Engineer: The target is SprT from Salmonella paratyphi C: MKTPRLPIAIQQAVMRRLRENLAQANLKLDRHYPEPKLVYTQRGTSAGTAWLESYEIRLNPVLLLENIDTFIAEVVPHELAHLLVWKHFGRKAPHGKEWKWMMESVLGVPARRTHQFALQSVRRNTFPYHCQCQQNQLTVRRHNRVVRGEAVYRCVHCGEPLVAG

The starting binder is a nanobody: EVQVVESGGGLVQPGGSLRLSCAASGFTSGFSALPIAWYRQAPGNQHERVAIILPGGRTKYRDSVKGRFTISRDNAKNTGYLQMNSLKSEDTAVYYCATNDKFPSPDVIELKYWGQGTQVTVSS

Predicted complex (target, then binder):
Amino acid sequence: MKTPRLPIAIQQAVMRRLRENLAQANLKLDRHYPEPKLVYTQRGTSAGTAWLESYEIRLNPVLLLENIDTFIAEVVPHELAHLLVWKHFGRKAPHGKEWKWMMESVLGVPARRTHQFALQSVRRNTFPYHCQCQQNQLTVRRHNRVVRGEAVYRCVHCGEPLVAG
Amino acid sequence: EVQVVESGGGLVQPGGSLRLSCAASGFTSGFSALPIAWYRQAPGNQHERVAIILPGGRTKYRDSVKGRFTISRDNAKNTGYLQMNSLKSEDTAVYYCATNDKFPSPDVIELKYWGQGTQVTVSS
Repeated sequence: MKTPRLPIAIQQAVMRRLRENLAQANLKLDRHYPEPKLVYTQRGTSAGTAWLESYEIRLNPVLLLENIDTFIAEVVPHELAHLLVWKHFGRKAPHGKEWKWMMESVLGVPARRTHQFALQSVRRNTFPYHCQCQQNQLTVRRHNRVVRGEAVYRCVHCGEPLVAG
Repeated sequence: EVQVVESGGGLVQPGGSLRLSCAASGFTSGFSALPIAWYRQAPGNQHERVAIILPGGRTKYRDSVKGRFTISRDNAKNTGYLQMNSLKSEDTAVYYCATNDKFPSPDVIELKYWGQGTQVTVSS
């Protein structure tokens, strides 16, 4: 099932990341593991799931659109690693030592759980900004760009520039 | 370097129609991933957003143009459009297309690249 309104450029970036990670793993493991099926059918609070028996990755398009760069950098290899651990070692504990090794030593990505990533996005340091219609929180990076005069951020709902406070 | 160029402005009588175009080039993330916004400015006023189309096709309109204006995009041509129907004298302004080369957040957006504007004049 295709999630409505997921831009093709985002889908292409996801597939590029997947293929880069898979190629790196196949080279390092001296294997030819196949490319998994990837769909955007994950719902709820989970960023993604790996379905071992069907060799499939399911990503949450809502959460992807909220955190595009970090989601692609972290969630894609996270779910691929589950499939690779299953192919390479058989069925193991989902976030056990084999998964951690696959993430860190084979894929070169910090072994963070997707759950922790979602919670971190809720708890990370942010800075209050507002417009006439609502209050928003900017990440440290975005806040610093505003302070340096490098960016103006605007409310998607009303279109007005956000003001600190 | 991202560039946007507006076209399609002109003089029109009240009740008439115009179609504005926003041709985009130089982006690295693919056109379909970009937000396209139309802003306008009349003399003595601040810029105001007329409409925006987000990646995935979600649109938002200023209340005063709802039902009269339609924002759209043709990703094959890297072009955004603003169809303006039932034009009124208060729609007279310079219209600007704005975008970025990064995916927007659901609630917060940066519009880094702006065109030079196209004049729309509605007078009897």

Where do they meet?

Analyst: All structures and outcomes here are computed, not measured. Numbering runs sequentially along each chain. The site centres on SprT's loop from E150 to G159, beside strand residues Q134, N136 and L138 and a helix bearing R141, R142 and R145. The binder's CDR3 pairs backbones with that loop, supported by CDR2 and framework residues Y39 and R49.

Engineer: What does K60Y/D107N/V108F do to the binder?

Analyst: It is predicted to bind better and becomes the parent sequence. In CDR3, F108 keeps valine's contacts with target N136, L138, Y153 and L162 and also reaches R142, perhaps filling the pocket more fully. N107 keeps its backbone pairing with target V156 and adds a backbone hydrogen bond to Q134. CDR2's Y60 rests on target V156 and H157, as lysine did. This mutant alone cannot apportion the credit.

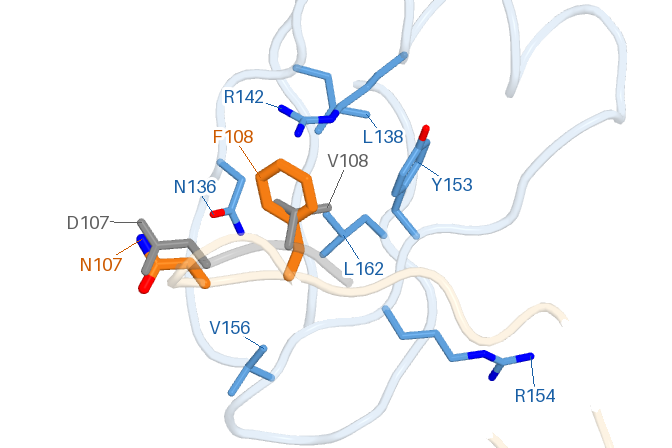
V108F and D107N near target Y153, V156 and L162, with old side chains gray, new ones orange and target residues blue. Throughout, dashed lines are the polar contacts of just the one model drawn; the text counts only contacts that most of the models share.

Engineer: And Y60E/S105W/E110F?

Analyst: A large predicted loss, with no reliable placement of the binder. The replacements remove side chains that lay against target V156 and H157, hydrogen-bonded to R142 and formed a salt bridge with R145. Depriving those arginines of polar partners may contribute.

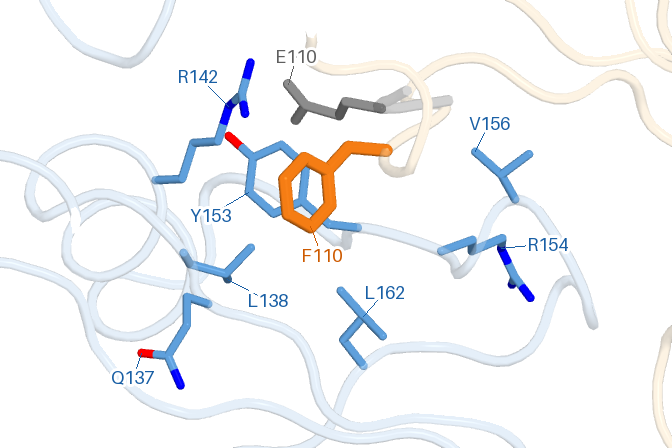
E110F near target R142 and Y153, with the old binder overlaid on the new pose.

Engineer: How about G30K/G56E/S105T?

Analyst: It ranks about level, so the parent sequence stays. K30 in CDR1 newly reaches target H88 and F89, and E56 in CDR2 reaches K28, L29 and W101. However, T105 only grazes target R142, losing serine's hydrogen bond. These effects may cancel.

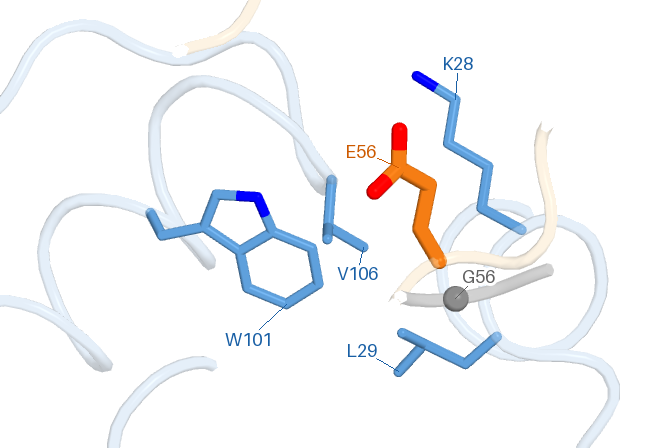
G56E, overlaid near target K28, L29 and W101.

Engineer: What happens with A33F/F108M?

Analyst: The mutant ranks lower. CDR1's F33 finds new contacts around target A25 and K28, but the pose shifts, and binder M108 and S105 both lose touch with target R142. Flexible methionine may support that corner less well than a ring.

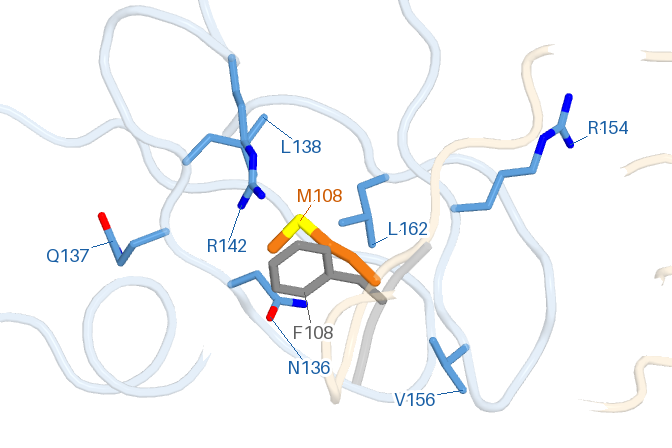
F108M, overlaid near target L138, R142 and L162.

Engineer: And N100D/I109V?

Analyst: A predicted gain, and both CDR3 replacements enter the parent sequence. V109 keeps the backbone bond to target R154 but gives up isoleucine's packing against R154 and V156. The binder shifts, bringing its L54 onto target V156. D100 has no lasting contact, though its charge may suit this arginine-rich site. The contacts do not clearly explain the gain.

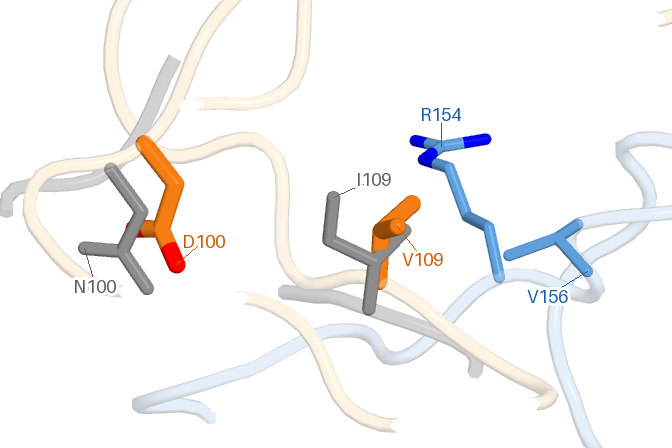
I109V and N100D, with target R154 and V156.

Engineer: What about T28Y in CDR1?

Analyst: The predicted effect is slightly negative. Threonine had no stable partner, and tyrosine merely brushes target D69, to which binder S29 now hydrogen-bonds. The pose moves, but no contact accounts for the decline.

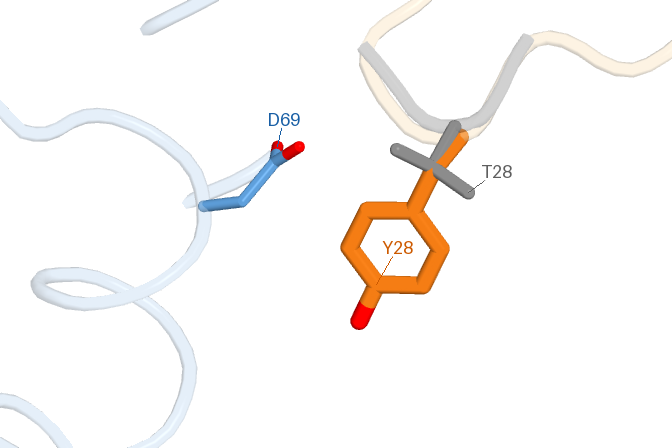
T28Y, overlaid near target D69.

Engineer: How does F103Y/F108Y fare?

Analyst: It ranks slightly lower. Y108 retains the pocket contacts and hydrogen-bonds to target R142, while the previously unengaged position 103 reaches target R17, V109 and P110. The binder shifts and its N107 loses the bond to target Q134. The new hydroxyls may not repay the cost of shedding water.

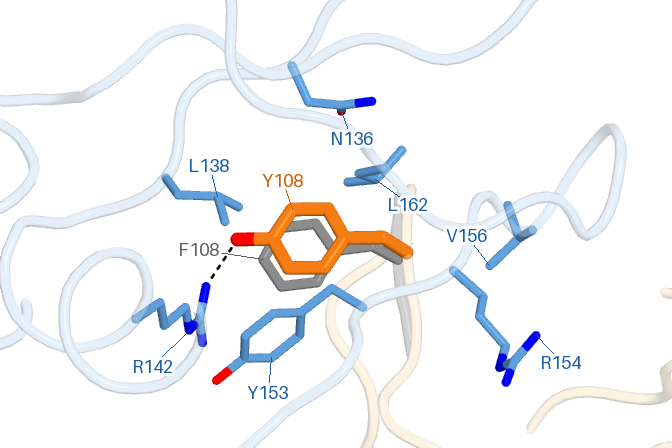
F108Y, overlaid near target L138, R142 and Y153.

Engineer: And A33L/N107S?

Analyst: A slight predicted loss. L33 gains contacts with target F89 and E98. S107 preserves the backbone pairing with target V156 but exchanges asparagine's contacts with Q134 for a hydrogen bond to N136, possibly a poorer trade.

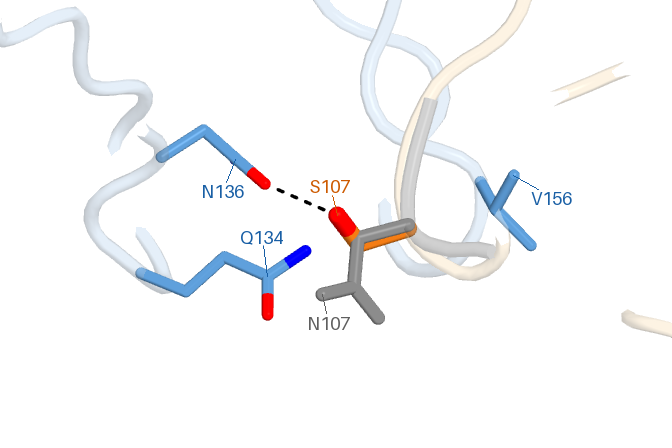
N107S, overlaid near target Q134, N136 and V156.

Engineer: What comes of S29W/Y60Q?

Analyst: It is predicted to bind worse. Unlike serine, W29 in CDR1 lies against target I10 and I68 and bonds to D69. Q60 still covers target V156 and H157, adding a hydrogen bond to the latter. The pose shifts, and these added contacts leave the loss unexplained.

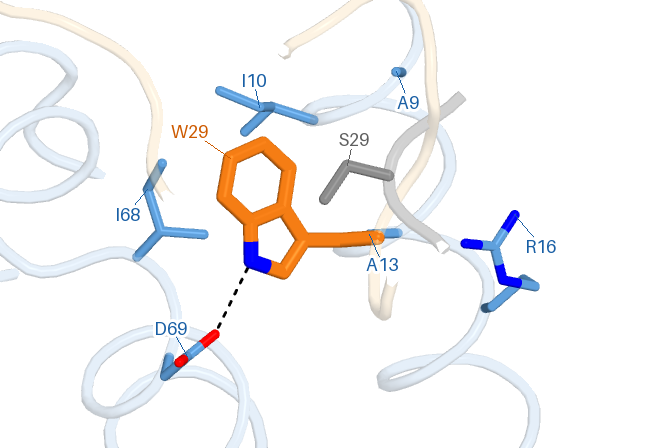
S29W near target I10, I68 and D69.

Engineer: What about F108V alone?

Analyst: The predicted effect is negative. Valine still touches target N136, L138, Y153 and L162 but falls short of R142, and binder N107 trades its bond to target Q134 for one to H157. This isolates a preference for phenylalanine, probably because its larger ring fills the pocket.

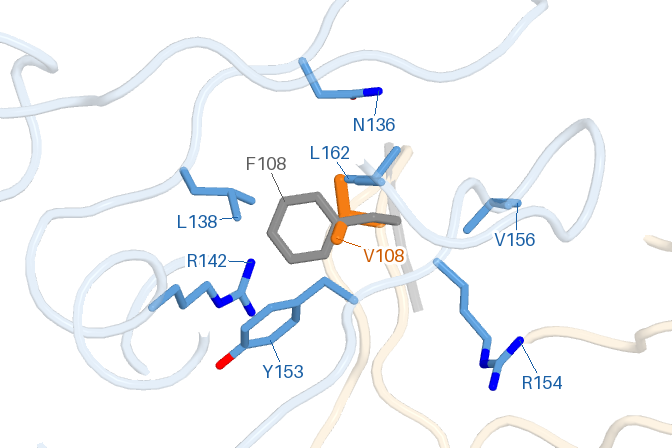
F108V near target L138, R142, Y153 and L162.

Engineer: And Y60K alone?

Analyst: The prediction is essentially unchanged, and Y60 stays. Lysine replaces the ring's packing on target V156 and H157 with a hydrogen bond to H157. Either seems acceptable, suggesting K60Y contributed little earlier.

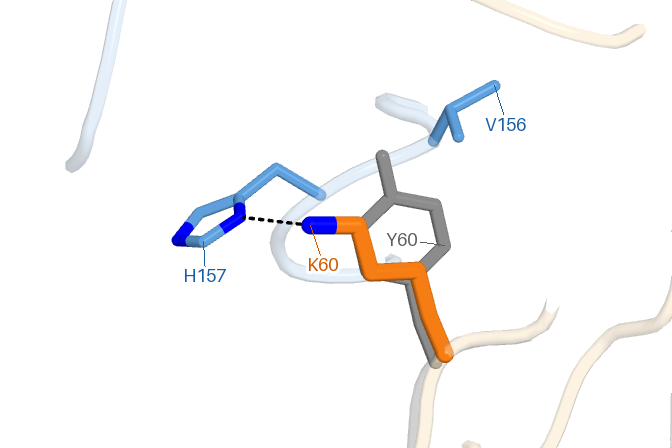
Y60K beside target V156 and H157.

Engineer: How does Y60I/V109I compare?

Analyst: It is less likely to bind, by the model. I109 regains packing against target R154, but I60 loses target H157, and binder L54 leaves target V156. Either replacement could be unsettling the fit around the loop.

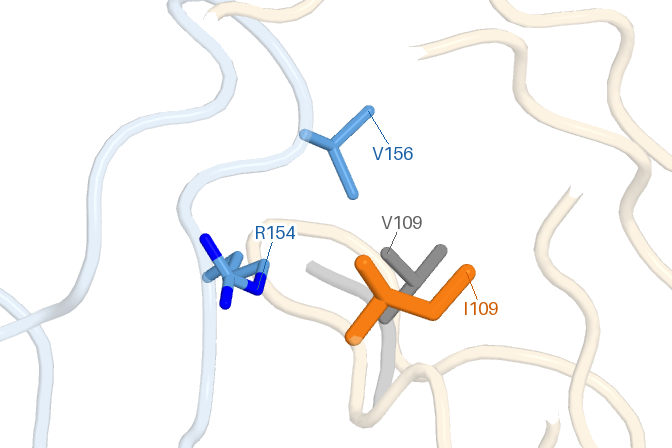
V109I, overlaid beside target R154 and V156.

Engineer: And P106A/N107D/V109I?

Analyst: A predicted loss. A106 skims target V156 as proline did, but may loosen CDR3. D107 keeps both backbone bonds yet stops packing against target Q134. I109 lies against target R154 and V156, while binder L54 again loses its contact. No single cause can be separated out.

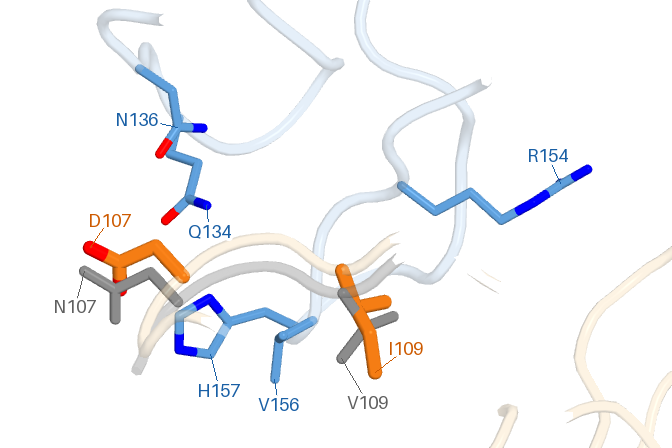
N107D and V109I, overlaid near target Q134, R154 and V156.

Engineer: What does F103E do?

Analyst: It ranks slightly higher and joins the parent sequence. Neither side chain at this CDR3 position holds a steady contact, so contacts offer no explanation, although the pose shifts. Removing an unused hydrophobic group or adding negative charge may help.

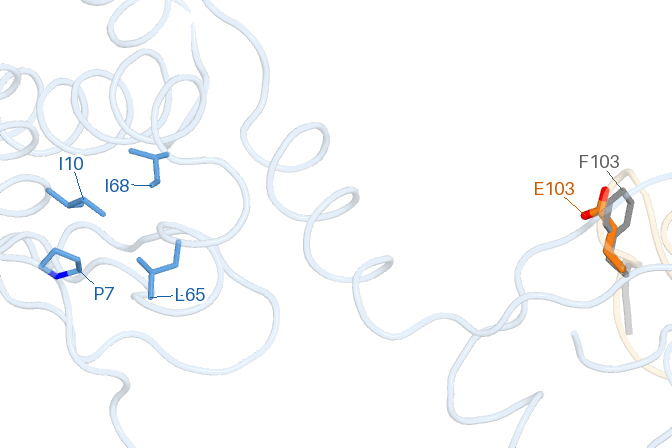
F103E, with target P7, I10, L65 and I68.

Engineer: What about E103G/P106A/V109I?

Analyst: It is predicted to bind far worse. G103 now grazes target L65 through I68, A106 gains a backbone bond to target E66, and I109 keeps its pairing with target R154. Those contacts hardly explain the drop. Adding glycine while removing proline may leave CDR3 too flexible.

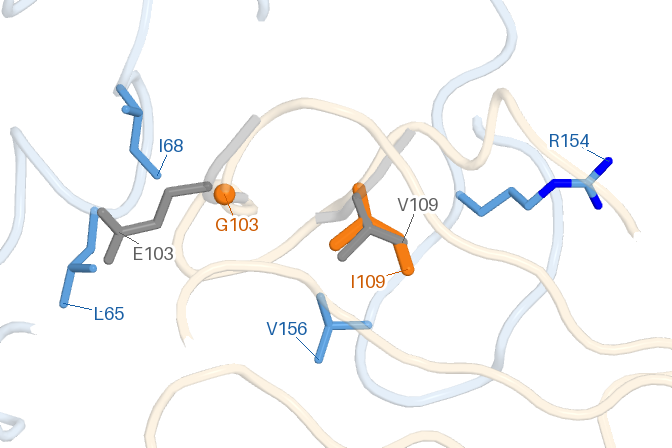
V109I and E103G, overlaid with target L65, I68, R154 and V156.

Engineer: And Y60F/E110K?

Analyst: The mutant ranks lower. F60 preserves tyrosine's contacts with target V156 and H157. K110 still rests on target Y153, but the salt bridge to R145 gives way to neighbouring positive charges. That repulsion is the likelier cause, though it is not isolated.

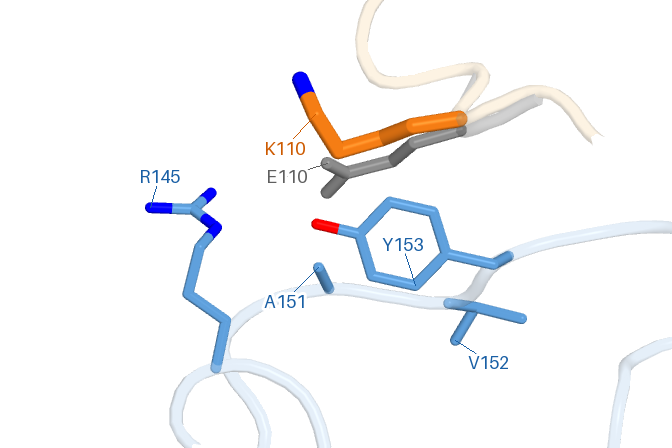
E110K, overlaid near target R145 and Y153.

Engineer: Which design is best overall?

Analyst: The one carrying K60Y/N100D/F103E/D107N/V108F/I109V. It is predicted to bind far better than the start, with moderate confidence in its interface: EVQVVESGGGLVQPGGSLRLSCAASGFTSGFSALPIAWYRQAPGNQHERVAIILPGGRTYYRDSVKGRFTISRDNAKNTGYLQMNSLKSEDTAVYYCATDDKEPSPNFVELKYWGQGTQVTVSS

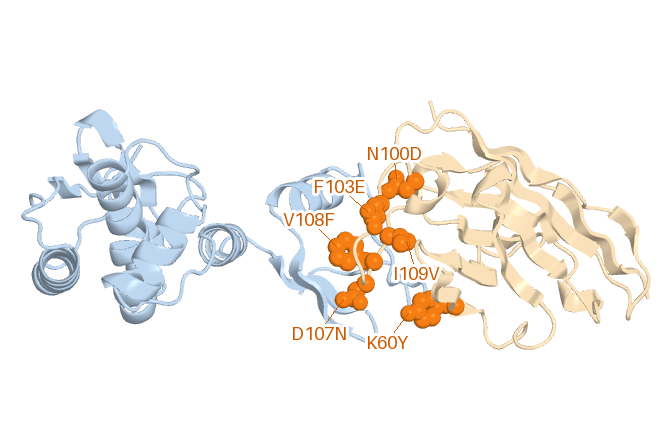
The final complex, with the target pale blue, the binder pale orange and side chains differing from the start as orange spheres.

Engineer: So what does this target want from a binder?

Analyst: The predictions favor a CDR3 whose positions 107 and 109 pair backbones with target V156 and R154, with phenylalanine at 108 between them, reaching into the pocket lined by target L138, Y153 and L162. Asparagine at 107 and compact valine at 109 look preferable, though neither is tested alone. Binder S105 and E110 give target R142 and R145 a small polar partner and an acidic one. Binder R49 hydrogen-bonds to the target loop's backbone, binder L54 adds hydrophobic packing, and position 60 accepts tyrosine or lysine.

Acidic residues at binder positions 100 and 103 accompany predicted gains without direct contact. The predictions argue against shrinking 108 and, less directly, against positive charge at 110 or loosening CDR3. Mutants with bulky CDR1 replacements reaching beyond the main site show no predicted benefit.